Interviewer: One leucine in a target loop is touched by side chains from the nanobody's CDR1, CDR3 and framework alike. The target is a bacterial 2Fe-2S ferredoxin-type domain-containing protein.

Its sequence is: MGGTNPYIQKAEVELPTKAYRVTFIFPDKSEREVIVQPDRIPYGHTGLPGSILDIAMGNGVELEHVCGGVCACSTCHVMVKKGLETCNEGTDDEFDQLDEAPVTTLQSRLGCQCVPNGSADVVVEIPAVNKNLVKEGH

The starting nanobody is: QVQLQESGGGLVQAGGSLRLSCAASGYPKSILTMGWYRQAPGKEREFVAAIRRGKRRGYADSVKGRFTISRDNAKNTVYLQMNSLKPEDTAVYYCAAKTRKKRSQLYWGQGTQVTVSS

Backbone model:
Amino acid sequence: MGGTNPYIQKAEVELPTKAYRVTFIFPDKSEREVIVQPDRIPYGHTGLPGSILDIAMGNGVELEHVCGGVCACSTCHVMVKKGLETCNEGTDDEFDQLDEAPVTTLQSRLGCQCVPNGSADVVVEIPAVNKNLVKEGH
Amino acid sequence: QVQLQESGGGLVQAGGSLRLSCAASGYPKSILTMGWYRQAPGKEREFVAAIRRGKRRGYADSVKGRFTISRDNAKNTVYLQMNSLKPEDTAVYYCAAKTRKKRSQLYWGQGTQVTVSS
Repeated sequence: MGGTNPYIQKAEVELPTKAYRVTFIFPDKSEREVIVQPDRIPYGHTGLPGSILDIAMGNGVELEHVCGGVCACSTCHVMVKKGLETCNEGTDDEFDQLDEAPVTTLQSRLGCQCVPNGSADVVVEIPAVNKNLVKEGH
Repeated sequence: QVQLQESGGGLVQAGGSLRLSCAASGYPKSILTMGWYRQAPGKEREFVAAIRRGKRRGYADSVKGRFTISRDNAKNTVYLQMNSLKPEDTAVYYCAAKTRKKRSQLYWGQGTQVTVSS
């Protein structure tokens, strides 16, 4: 199962039951919309099923994930500009990884761990600094 | 429930300074992160700065080097020192907080107006 890590706390998720929209905003301010279909989840094996990373990878949206989407780095950091309240609660392990990012906001999540429940559309911003952030060593 | 009250906004000439304050009440010890967002007329609300208890401060690129966020845990208050203000900084500034227990829910203040004249 994508997005799992046996050395950290397991995330609690509620998967969507209806289609909803995720809009990705890129560092150049361009946008890409994806309609998430519940019966297509998981789109792949990267990130938790139905996570922002799973959705991105399944729909041709570039999102860094140096650790492979298992909550072991901060390169899949995103900001959930709208719809954050529909997302699962983040774990302490997720927030510990977010501390490694140079800039986080109150809307920051790891894309591999952030699973919207589909009750509202979601807008996700990909910060420019992700492409410059590779955690040295482990 | 957490309640946030901003103060310190006002009118200032370009190049001037202002200090915003945001006092938290209603279970303030549960607050994980406090920060500031701003919204200019006709624009989306945008991130300005955030501070976690005992953790790094974070800033939007547009304010780095000019704004400083700080936190007084004894008073449950966060501050935003804004120096070298520009007309582009004109906006309503909102205090925001998240708690450890409800990390997907943000609490917002009512906002305080900052106007920077040229």

How should I picture the site?

Designer: That leucine is target L106. Nearby, a target helix presents F95 among the acidic D92, D96 and D99. Numbering runs sequentially along each chain, so the binder happens to have its own L106. Every structure and binding change here is a computer prediction rather than a measurement.

Interviewer: The first trial is K98R, in CDR3. The lysine rests against target L106 and hydrogen-bonds to its backbone. What does arginine do?

Designer: Computed binding goes up, so this becomes the template, the best design so far. Arginine keeps those contacts, adds a hydrogen bond to the backbone of target S108 and lies against target F95. Its longer reach probably helps it span both hydrophobic residues.

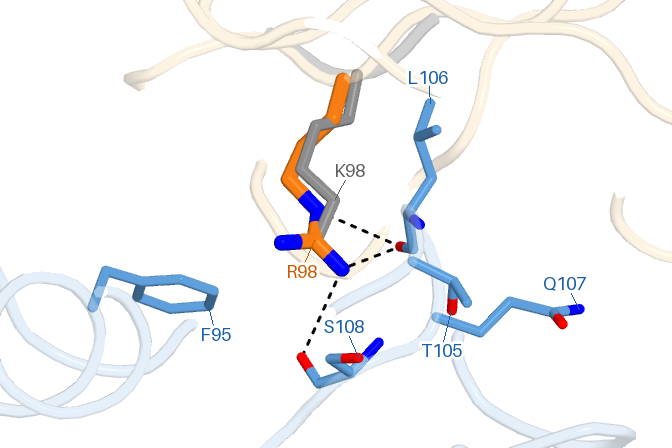
K98R beside target F95, L106 and S108, with the old side chain gray, the new one orange and target residues blue. The close-ups each come from a single predicted structure, whose polar contacts are dashed; only those that persist from model to model count as bonds in the text.

Interviewer: Next is T33M/R103S. In CDR1, T33 touches target L106. In CDR3, R103 forms a salt bridge with target D92 and contacts E89, T91 and F95.

Designer: The pair is computed to be favorable and is carried forward. Methionine stretches across target T104, T105 and L106, while serine keeps touching F95 and bonds to the G90 backbone. Broader packing may outweigh the lost salt bridge, though neither substitution can be credited alone.

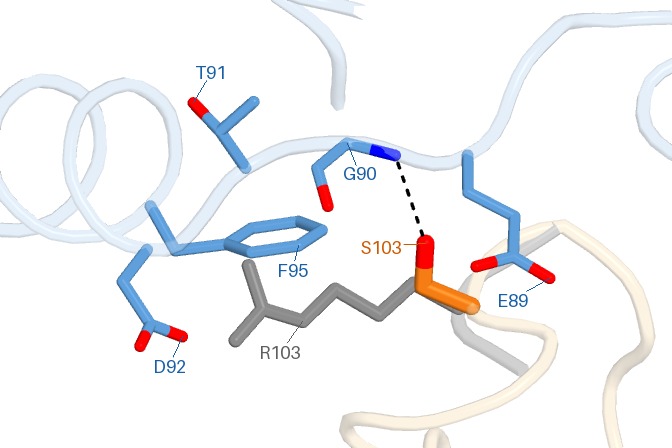
R103S with target E89, G90, T91, D92 and F95.

Interviewer: What about Y59K/R100E? The CDR2 tyrosine only grazes target V103, and the CDR3 arginine pairs with target D92.

Designer: That is a poorer predicted binder. Lysine finds a salt bridge with target E136, but glutamate gives up the one with D92. Putting negative charge near an acidic surface plausibly costs more than the new pairing returns.

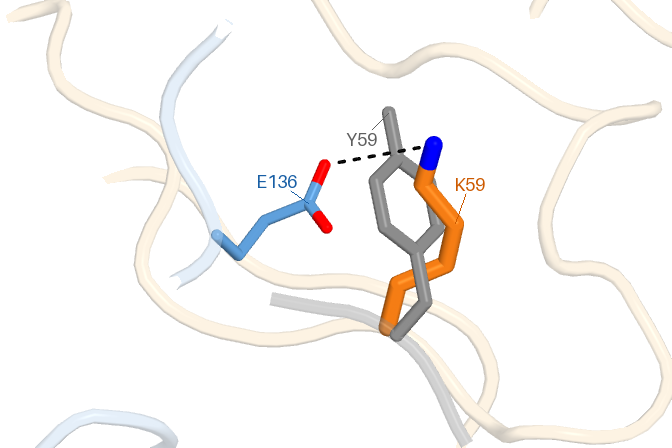
Y59K with target E136.

Interviewer: Then R98Q, replacing the arginine that contacts target F95 and L106 and bonds to the target backbone.

Designer: Computed binding is essentially unchanged, and the template keeps arginine. Glutamine loses both hydrogen bonds yet still covers F95 and L106. That suggests the packing matters more here than the charge or those bonds.

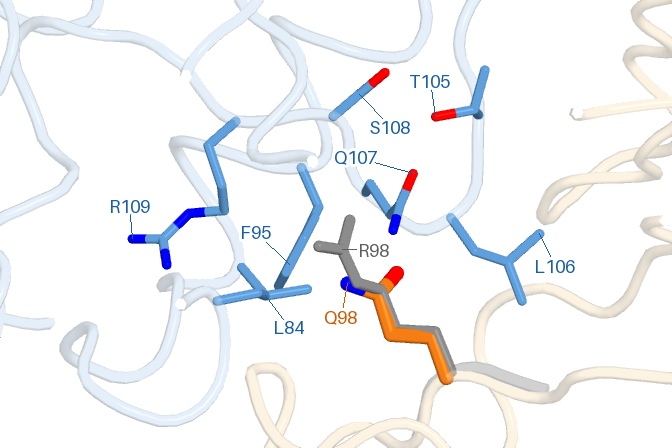
R98Q with target F95, L106, S108 and their neighbors.

Interviewer: How does L32W/G35A fare in CDR1? L32 leans on target F95, and G35 lies just within reach of target L106.

Designer: Computed binding goes down sharply. Tryptophan contacts target F95, L98 and D99, and alanine meets target L106. However, binder S104 loses its hold on target L84, E85 and R109. The added bulk may unseat CDR3.

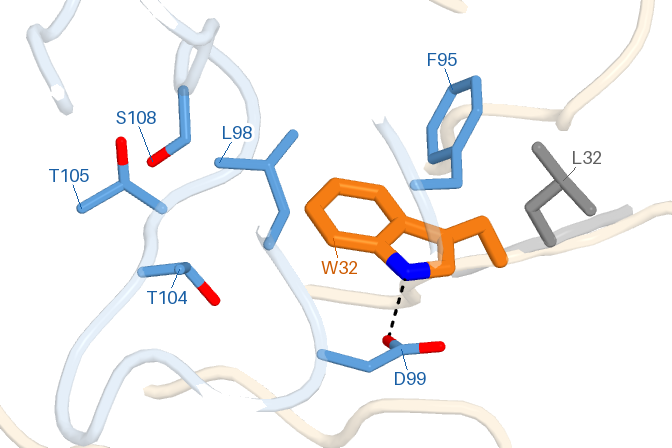
L32W with target F95, L98, D99 and nearby residues.

Interviewer: And G35D/R98Y? That changes the same glycine, plus the arginine spanning target F95 and L106.

Designer: It is a far poorer predicted binder, with no reliable binding arrangement from which to read contacts. A carboxylate beside the target leucine could be costly, as could a rigid ring at binder position 98.

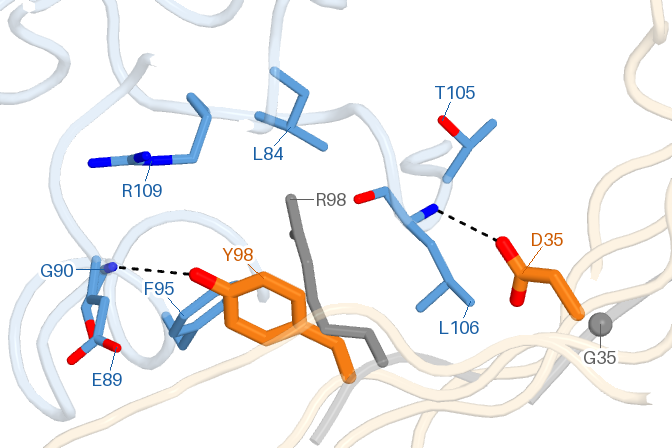
G35D/R98Y with target F95, L106 and surrounding residues.

Interviewer: R57Y changes a CDR2 residue with no consistent target contact. What happens?

Designer: The substitution is computed to be unfavorable. Tyrosine bonds to target D99 and touches T104, but binder R56 loses its bond to the D99 backbone and binder K102 its bond to target E89. The ring may disturb existing contacts, and it also removes a positive charge near an acidic patch.

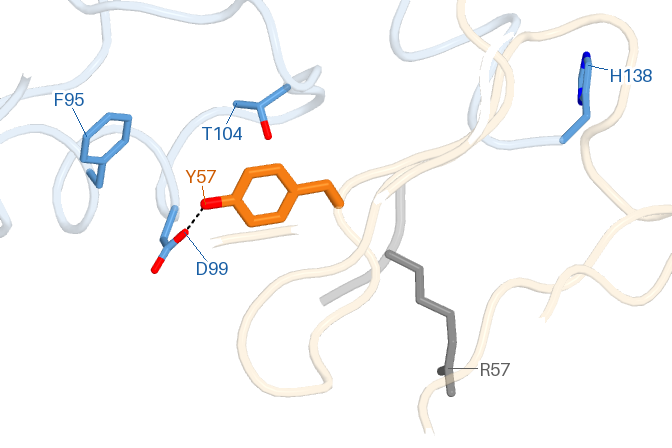
R57Y with target F95, D99, T104 and H138.

Interviewer: Now Y59V/L106F. Y59 skims target V103, while the binder's L106, in CDR3, sits against target L84 and L106.

Designer: Computed binding goes down. Valine still only skims V103, and phenylalanine adds contact with target Q107. Binder R57 gains a salt bridge with target D99, but binder Y37, R56 and S103 each lose a hydrogen bond to the target backbone. Perhaps the larger ring alters how the binder sits.

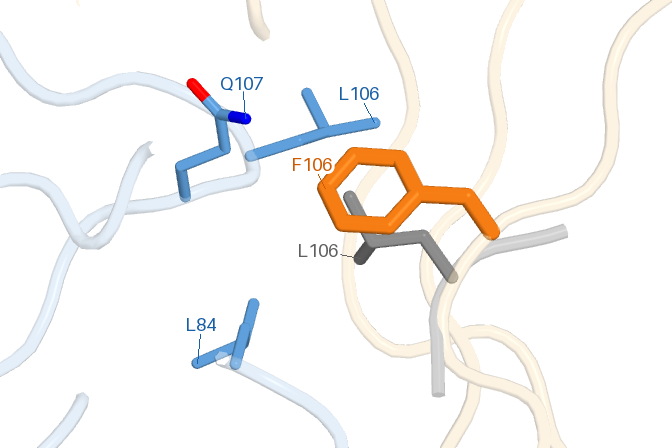
Binder L106F with target L84, L106 and Q107.

Interviewer: What of R56K/G58S in CDR2? R56 bonds to the backbone of target D99 and A101, and G58 makes no lasting contact.

Designer: This is a better predicted binder and becomes the template. Lysine retains both bonds and adds others to the target's P102 backbone and T104. Serine nestles against target V103 and T104, bonding to the latter's backbone. Together they seem to match this loop's exposed polar groups well.

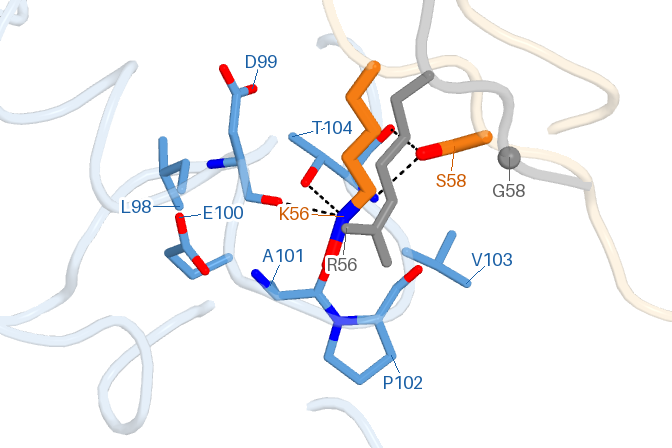
R56K/G58S along the target stretch from L98 to T104.

Interviewer: A96M/A97L changes two alanines at the base of CDR3, both in faint contact with target L106.

Designer: The pair is computed to be strongly unfavorable. Methionine does reach the target leucine, while the new leucine hardly meets it, and the whole binder shifts position. There is probably too little room for both larger side chains.

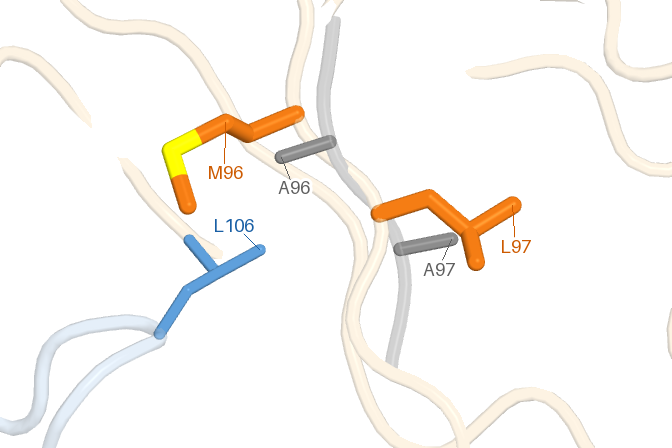
A96M/A97L with target L106.

Interviewer: And M33Q/A96D? M33 covers target T104, T105 and L106, and A96 is at that leucine's edge.

Designer: Computed binding goes down steeply, and the complex has no dependable predicted arrangement. The likely problem is polar and charged groups replacing nonpolar ones around the target leucine, where they would shed water with little compensation.

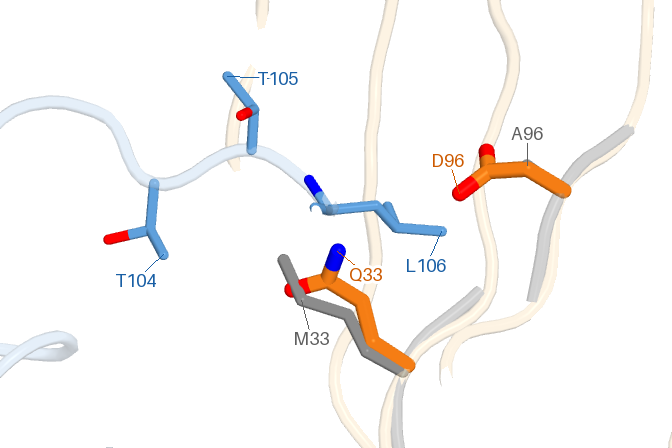
M33Q/A96D laid onto the earlier design's pose, with target T104, T105 and L106.

Interviewer: Next, R98D/S104D. R98 contacts target F95, L106 and S108 but lies near the like-charged target R109. S104, in CDR3, bonds to the backbone of target E85 and C87.

Designer: The result is a much poorer predicted binder. D98 keeps only its contact with target L106, and D104 loses the backbone bonds. Binder K56 also loses some contacts. Short acidic side chains seem ill suited to covering F95 or approaching E85.

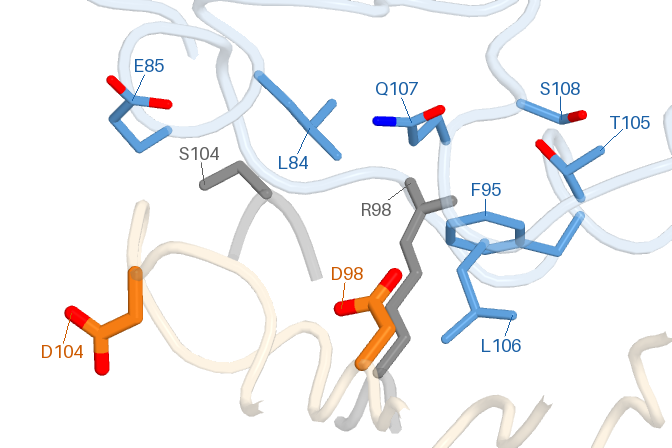
R98D/S104D with target E85, F95, L106 and their neighbors.

Interviewer: How about R98S/S104G, at those same two positions, with the same contacts at stake?

Designer: Computed binding goes down, though less severely. Serine scarcely reaches target L106, and glycine makes no stable contact. Since no acid is introduced, lost packing and hydrogen bonds appear to carry a cost of their own.

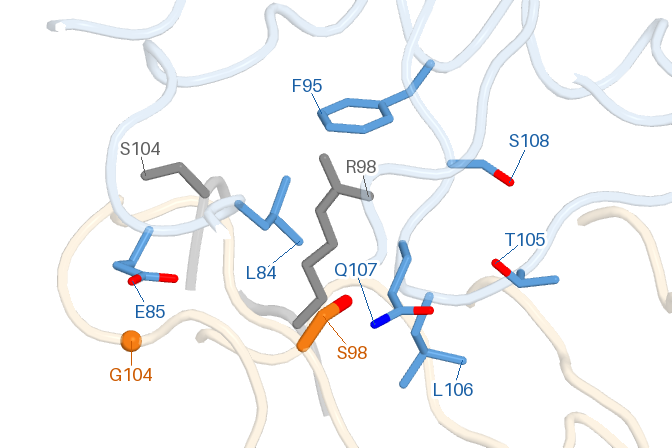
R98S/S104G with target E85, F95, L106 and nearby residues.

Interviewer: Consider L32R/R52T/K55G. L32 touches target F95. In CDR2, R52 touches F95 and forms salt bridges with target D96 and D99, which K55 merely brushes.

Designer: The combination is computed to be favorable and is kept as the template. R32 preserves the F95 contact and adds a salt bridge with target D92, while T52 and G55 make little or no contact. Positive charge may be better placed at position 32, but the contacts don't fully explain a gain that sacrifices two salt bridges.

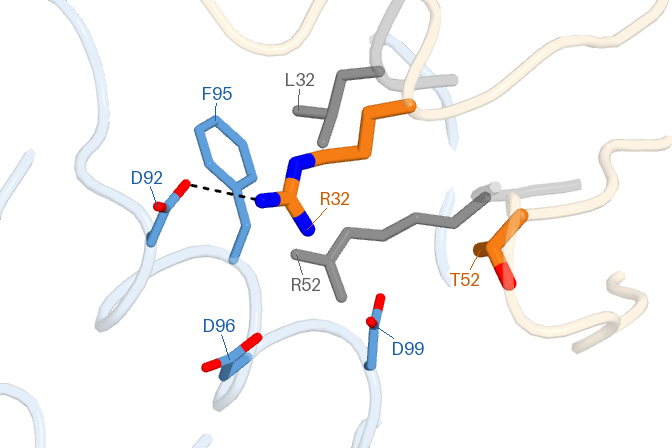
L32R and R52T with target D92, F95, D96 and D99.

Interviewer: And G54K/K101G/K102E? G54, in CDR2, has no regular contact. In CDR3, K101 grazes target E89, and K102 bonds to it through its own backbone.

Designer: Computed binding stays about level, so the template stands. K54 pairs with target D96 and binder R32 gains a salt bridge with target E89. Meanwhile G101 and E102 make only glancing contact, and binder S103 and S104 lose backbone partners on the target. The gains and losses may cancel.

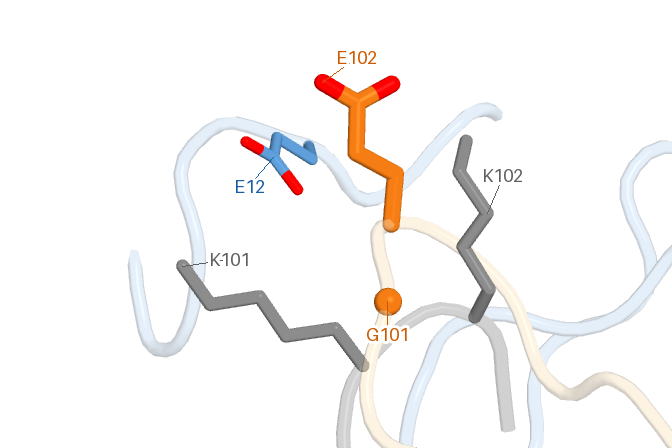
K101G/K102E with target E12, the old binder laid onto the new pose.

Interviewer: Which design comes out best overall?

Designer: The one carrying L32R/T33M/R52T/K55G/R56K/G58S/K98R/R103S. It is a far better predicted binder than the start, and its interface is modelled with confidence.

Its sequence is: QVQLQESGGGLVQAGGSLRLSCAASGYPKSIRMMGWYRQAPGKEREFVAAITRGGKRSYADSVKGRFTISRDNAKNTVYLQMNSLKPEDTAVYYCAARTRKKSSQLYWGQGTQVTVSS

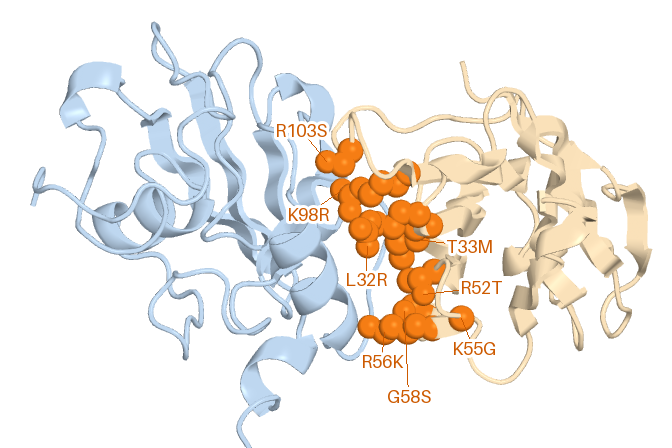
The final complex, with the target pale blue, the binder pale orange and side chains that differ from the start as orange spheres.

Interviewer: So what does this target want from a binder?

Designer: The predictions favor close packing around target L106, supplied by binder M33 and L106 and framework Y37, with framework F47 against target T105. Binder position 98 suits a long side chain, arginine or glutamine, that also reaches target F95.

Around that center, they favor arginines at binder positions 32 and 100 facing target D92, lysine at 56 and serine at 58 along the target's D99 to T104 stretch, and serines at 103 and 104 bonding to the target backbone around C87 to G90.

They disfavor combinations that put bulk or acids at binder positions 35 and 96, acids at 98, 100 or 104, or new aromatic rings at 32, 57 or 106. Most of those substitutions come paired with another, so individual blame is uncertain. An added contact is no guarantee of better predicted binding, especially when existing backbone hydrogen bonds are lost with it.